Substitutions in a nanobody against a Paenibacillus DUF1934 protein

The target was a DUF1934 domain-containing protein from Paenibacillus: MNEKRRVLIALESKQDGGAKTVQTFRGQFYPKDRSVYVRYDEDDELHGTVRTLLRWTPGELSLTRRGGVESEQTFAAGSRRPGRYRSPHLSFPLETETTELTAEQGGCGLPLTLQWSYTLHIGQQESSRFQLRLHIREDNS

The starting nanobody, numbered sequentially rather than by an antibody scheme, was: QVQLVETGGGLVQPGGSLRLSCTASGFTFGPLIPTWYRQAPGKQRELVAVIFASESRTNYTDSVRGRFTISRDNTKNMVYLQMNSLKPEDTAVYYCNVVLYRSWGQGTQVTVSS

All structures and binding effects described here were inferred by computation, not observed in experiments.

Introducing P31→E in CDR1 gave a large decline in predicted binding. The proline had rested against target E126, S127 and S128, and with glutamate there the nanobody could not be placed reliably. An acid beside target E126 may have been repelled, though no dependable structure showed this.

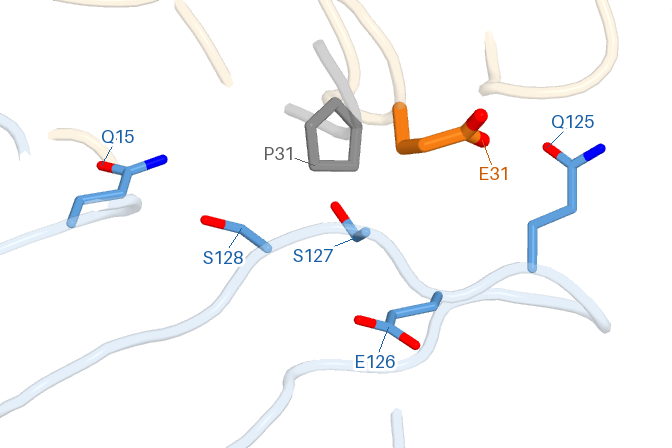
P31→E beside target Q15 and Q125 to S128, with the old side chain gray, the new one orange and target residues blue. Here and below, any dashes link polar atoms that lie close in one sampled model; some don't hold up in repeat predictions, and the text doesn't count them.

R57→Y with L100→F appeared to impair binding in the model. Position 57 in CDR2 had no stable contact as either residue. In CDR3, the phenylalanine kept leucine's contact with target Y85 and reached L94, but binder P31 lost target E126 and binder V99 lost target L90. Those losses may have outweighed the gain, and the starting design remained the incumbent.

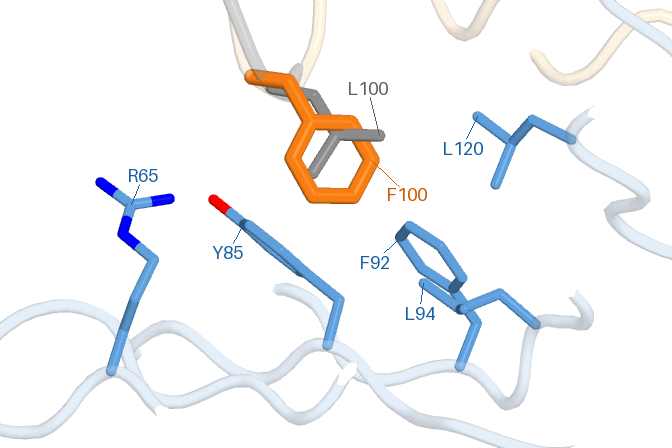
L100→F among target R65, Y85, F92, L94 and L120.

Following F27→H and P31→I, the nanobody was predicted to bind more weakly. Binder F27 had only grazed target Q15, while P31 had lain along target E126 to S128. The variant had no trustworthy binding geometry, so I could not say which CDR1 change did the harm.

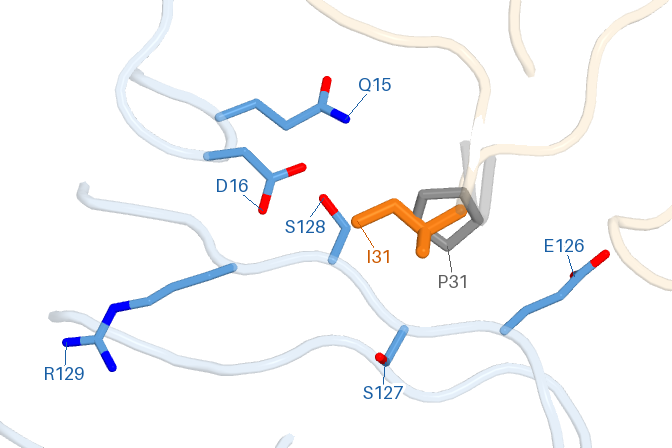
P31→I near target Q15, D16 and E126 to R129.

Relative to the incumbent, G26→L, G30→Y, V99→M and L100→V made the computed interaction much weaker. Binder G26 had made a backbone hydrogen bond with target A19, V99 had sat against target Y85, L90 and F92, and L100 against target Y85; G30 had no regular partner. With both CDR1 and CDR3 altered and the resulting placement uncertain, the cause stayed unresolved.

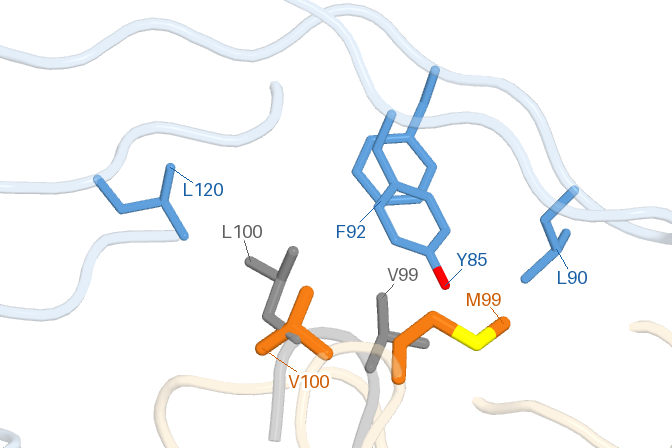
V99→M and L100→V with target Y85, L90, F92 and L120.

The P31→G variant was predicted to associate far more readily than the incumbent. Glycine only brushed target I122 and the E126 to S128 stretch where proline had packed, but neighbouring binder L32 now settled against target S128 and F130. Removing the proline ring probably freed the backbone to bring that leucine onto the target strand. This variant became the incumbent.

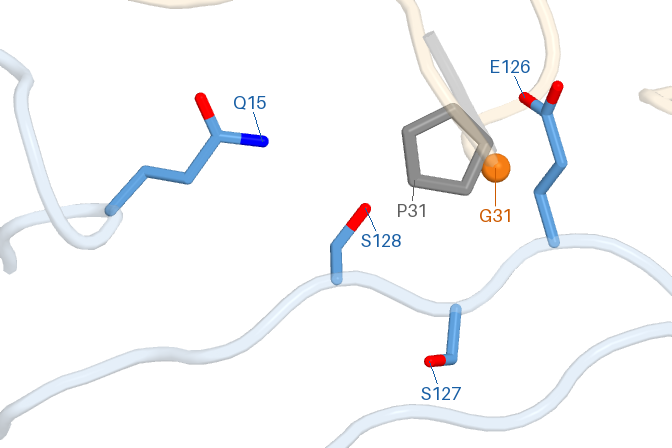
P31→G beside target Q15, E126, S127 and S128.

Introducing T28→S, I33→V, V99→I and Y101→S brought a decline in modelled binding. Binder S28 kept the backbone hydrogen bond to target Q15 but lost the side-chain one, and V33 held target I122 but not F92. Binder I99 touched the same residues as valine, while S101 gave up tyrosine's contact with target F130. Binder G31 gained a hydrogen bond to target S128, and V2 left target A19. On balance, the interface seemed to have thinned.

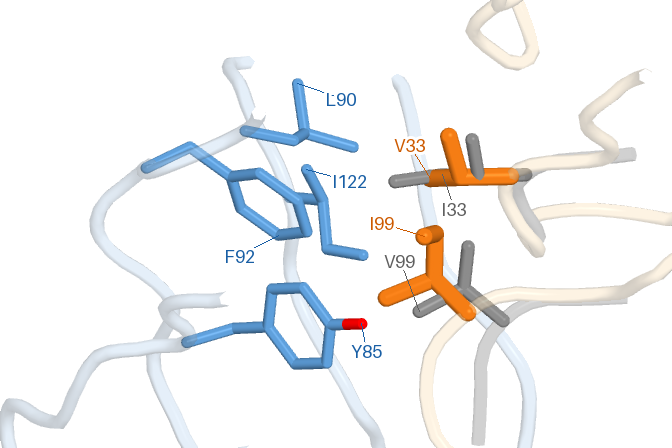
V99→I and I33→V with target Y85, L90, F92 and I122.

F52→L, R57→D, L100→F and Y101→I together appeared to have little effect on predicted binding. Binder F100 spread from target Y85 onto F92, L94 and L120, and binder R102 picked up target Q23. Against that, L52 largely surrendered the packing on target L90, F92 and I122, I101 lost target F130, and S54 lost target Q125. Position 57 stayed uninvolved. Gains and losses plausibly cancelled, and the incumbent stood.

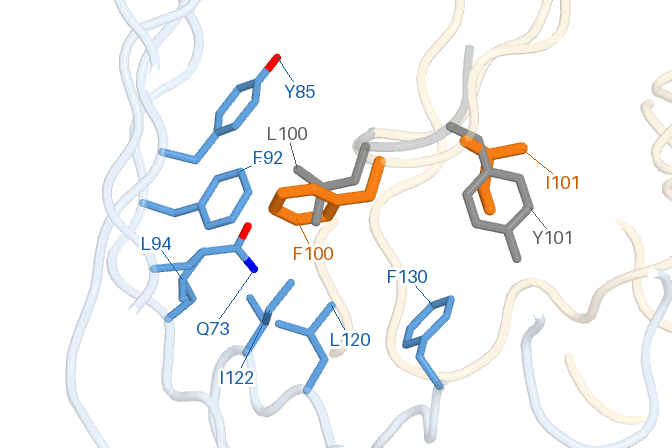
L100→F and Y101→I among target Y85, F92, L94, L120 and F130.

Following G26→Y, T28→Q, F52→I and L100→T, binding was expected to be much weaker. Binder Y26 leaned on target G18 instead of bonding to A19, and Q28 lost the hydrogen bonds to target Q15. Binder I52 retained only target L90, and T100 left target Y85. The nanobody shifted, its N59 bonding to the backbone of target H89 while its V2 and L32 lost contacts. Loosening the polar and hydrophobic anchors together was probably too much.

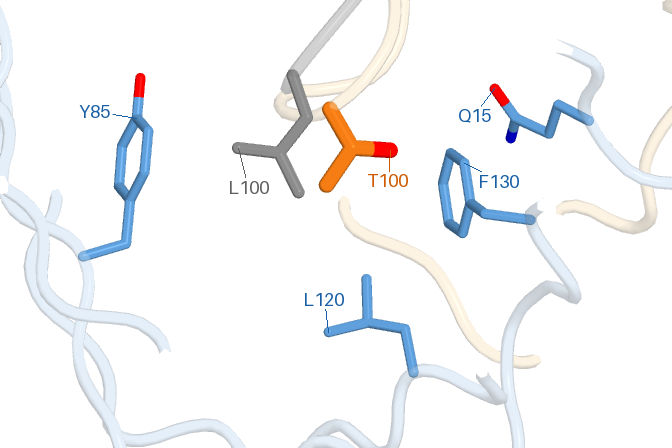
L100→T with target Q15, Y85, L120 and F130.

The variant carrying G26→S and Y101→K was computed to associate far less readily than the incumbent. Serine lost the backbone pairing with target A19, and lysine did not replace the aromatic contact with target F130. Binder V2 also came off target A19 and T21, and S54 off target Q125. I suspected the loosening around the nanobody's N-terminus, though neither substitution was tested alone.

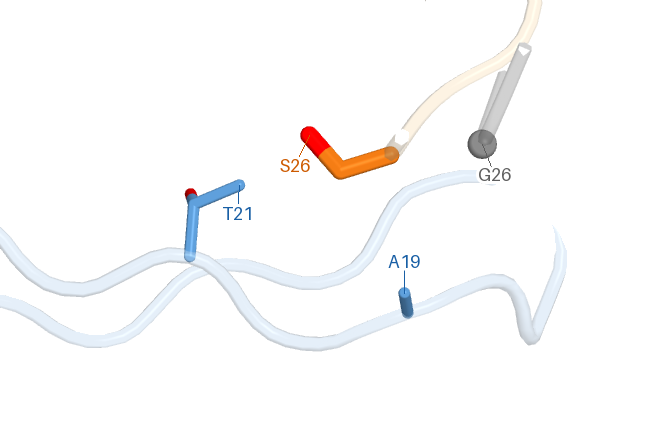
G26→S beside target A19 and T21.

Introducing F27→W and S54→A lowered predicted binding. The tryptophan, like the phenylalanine, scarcely reached target Q15, while the alanine kept the packing on target Q125 and added a backbone hydrogen bond to it. These contacts did not explain the decline.

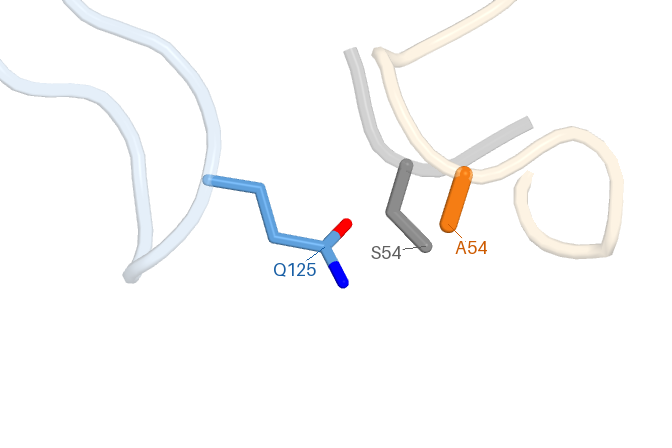
S54→A beside target Q125.

G31→F with R102→Y appeared to impair modelled binding severely. Binder R102 had formed salt bridges with target E42 and D44, despite lying near target R65, whereas tyrosine merely skimmed target T21. Binder F31 packed against target E126 and S127, hydrogen-bonding to the latter, and binder W104 gained a bond to target D44. These additions apparently could not make up for losing the charge, the glycine's flexibility, or both.

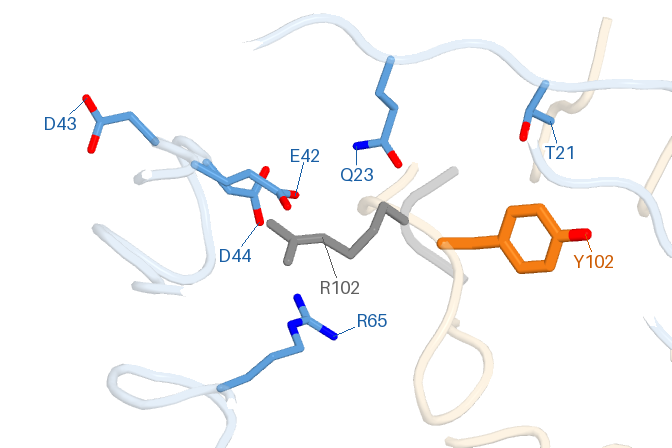
R102→Y with target T21, Q23, E42, D44 and R65.

Following F27→N alone, the nanobody was predicted to bind much more weakly. Asparagine actually engaged target Q15 more than phenylalanine had, and new hydrogen bonds joined binder G31 to target S127 and binder Y101 to target Q15. However, binder T28 lost its side-chain bond to Q15, and V2 left target A19 and T21. The phenylalanine probably supported the shape of CDR1, positioning its neighbours while hardly touching the target itself.

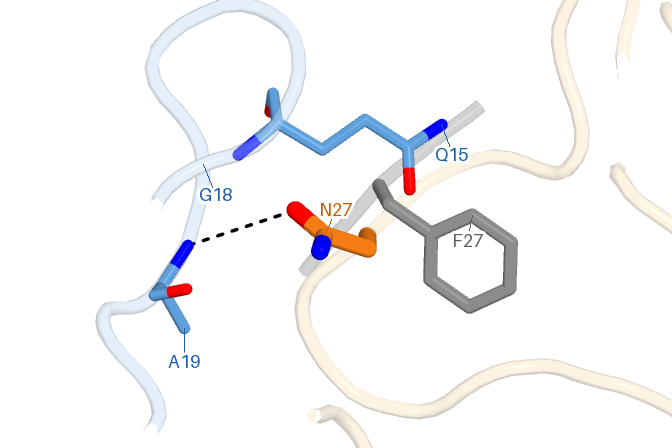
F27→N near target Q15, G18 and A19.

Relative to the incumbent, I33→V and R102→K made the predicted interaction stronger. Valine kept target I122 but released F92; lysine kept the salt bridge to target E42, dropped D44 and no longer sat close to target R65. Binder G31 gained a backbone hydrogen bond to target S128, as in the earlier variant containing V33. Reduced repulsion or a better-seated CDR1 could have been responsible. Both substitutions joined G31 in the new incumbent.

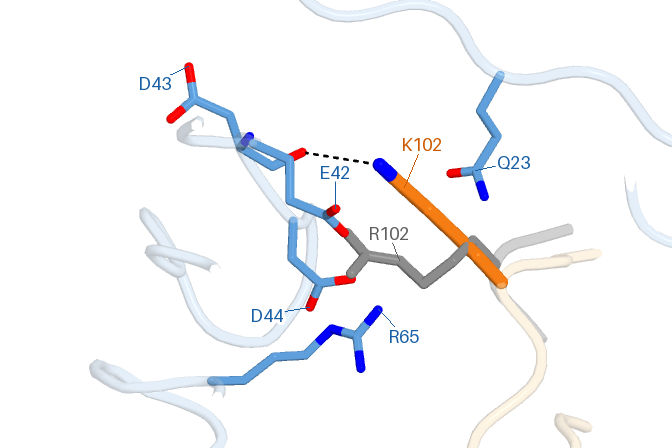
R102→K with target Q23, E42, D44 and R65.

The variant with L32→F and F52→Y was expected to associate far less readily than the incumbent. Binder L32 had fitted against target S128 and F130, and F52 against target F92 and I122. No reliable complex emerged once both were enlarged, so crowding was a reasonable guess but no more.

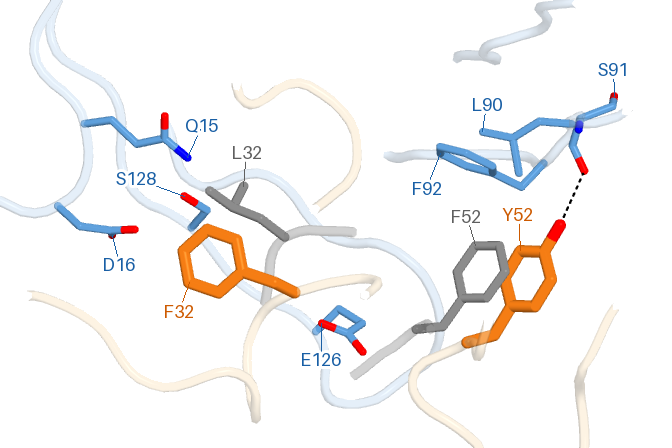
F52→Y and L32→F near target Q15, L90, F92, E126 and S128.

Introducing F52→L by itself produced a steep fall in computed binding. Leucine held target F92 but lost I122, and the nanobody moved. Binder L32 met target S127 and N59 bonded to the backbone of target H89, while V2 left target A19 and T21 and G26 lost its bond to target A19. In this background, the aromatic ring seemed to help set the orientation of the whole domain.

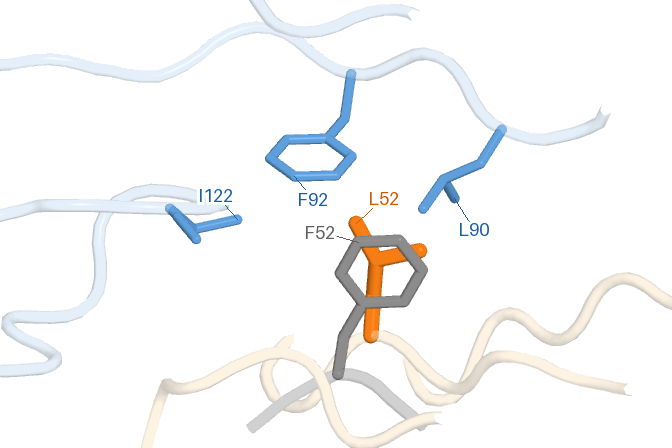
F52→L with target L90, F92 and I122.

V50→E appeared to weaken predicted binding greatly. Both side chains lay against target L90, and no other contact changed. The likely cost was stripping water from a carboxylate beside a leucine, which could offer it neither a charge nor a side-chain hydrogen bond.

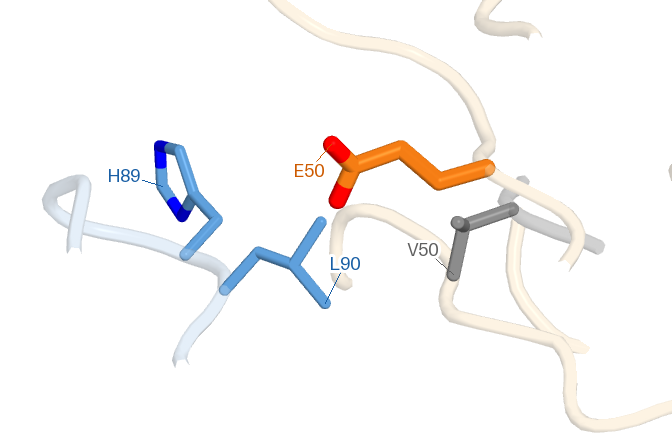
V50→E beside target H89 and L90.

Following G30→K, F52→L, L100→F and Y101→I, the nanobody was predicted to bind more strongly. Binder K30 packed against target E126, which glycine had only brushed. That glutamate also gained a salt bridge from framework R72 and replaced target S128 as the hydrogen-bond partner of binder G31. Binder F100 extended from target Y85 to F92, L94 and L120, and K102 reached target Q23. In exchange, L52 lost target I122, I101 hardly met target F130, and F27 eased off target Q15.

The same substitutions at 52, 100 and 101 had earlier been part of a neutral variant, which pointed to K30, although the background also differed. The broader packing of F100 may have made L52 tolerable. All four were carried into the new incumbent.

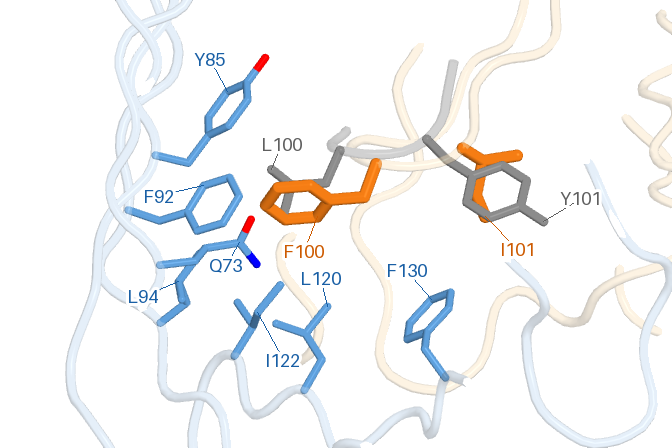
L100→F and Y101→I with target Y85, F92, L94, L120, I122 and F130.

Relative to that incumbent, G26→R and the reversion L52→F made the modelled interaction neither appreciably stronger nor weaker. Arginine preserved the backbone bond with target A19 and added packing there, so glycine was not indispensable. Binder F52 contacted target F92 just as leucine had, while R72 lost target E126 and K102 lost target Q23. Neither substitution was kept.

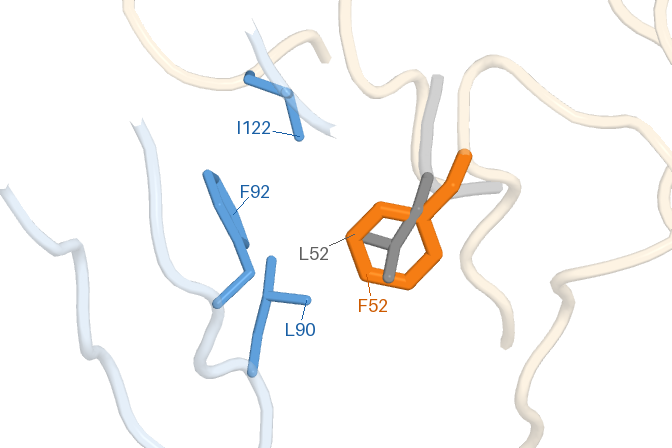
L52→F with target L90, F92 and I122.

The best design overall therefore carried G30→K, P31→G, I33→V, F52→L, L100→F, Y101→I and R102→K. It had a confidently modelled interface and was predicted to bind far better than the start: QVQLVETGGGLVQPGGSLRLSCTASGFTFKGLVPTWYRQAPGKQRELVAVILASESRTNYTDSVRGRFTISRDNTKNMVYLQMNSLKPEDTAVYYCNVVFIKSWGQGTQVTVSS

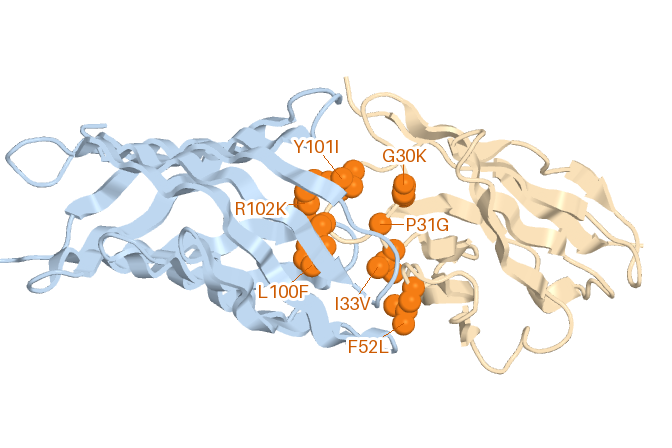
The final complex, with the target pale blue, the nanobody pale orange and side chains that differ from the start as orange spheres.

The predictions favored a binder that covered the target's hydrophobic patch of Y85, L90, F92, L94, L120 and I122 with nonpolar side chains at 33, 50, 52, 99 and 100. Phenylalanine at 100 reached furthest across it, though it accompanied an improvement in only one combination. Position 52 took phenylalanine, or leucine when F100 was present. In CDR1, the clearest preference was glycine at 31, with L32 lying on target S128 and F130.

Around that core, the favored designs kept the backbone bond from position 26 to target A19, V2 against target A19 and T21, and T28 bonded to target Q15. They offered positive side chains to the acidic edges, with K102 at target E42 and D44, and K30 and R72 at target E126, while framework Y37, R45 and W104 covered target L46. The predictions argued against an acid at 31 or 50, against replacing F27, and against combinations that enlarged 32 and 52 or removed the charge at 102.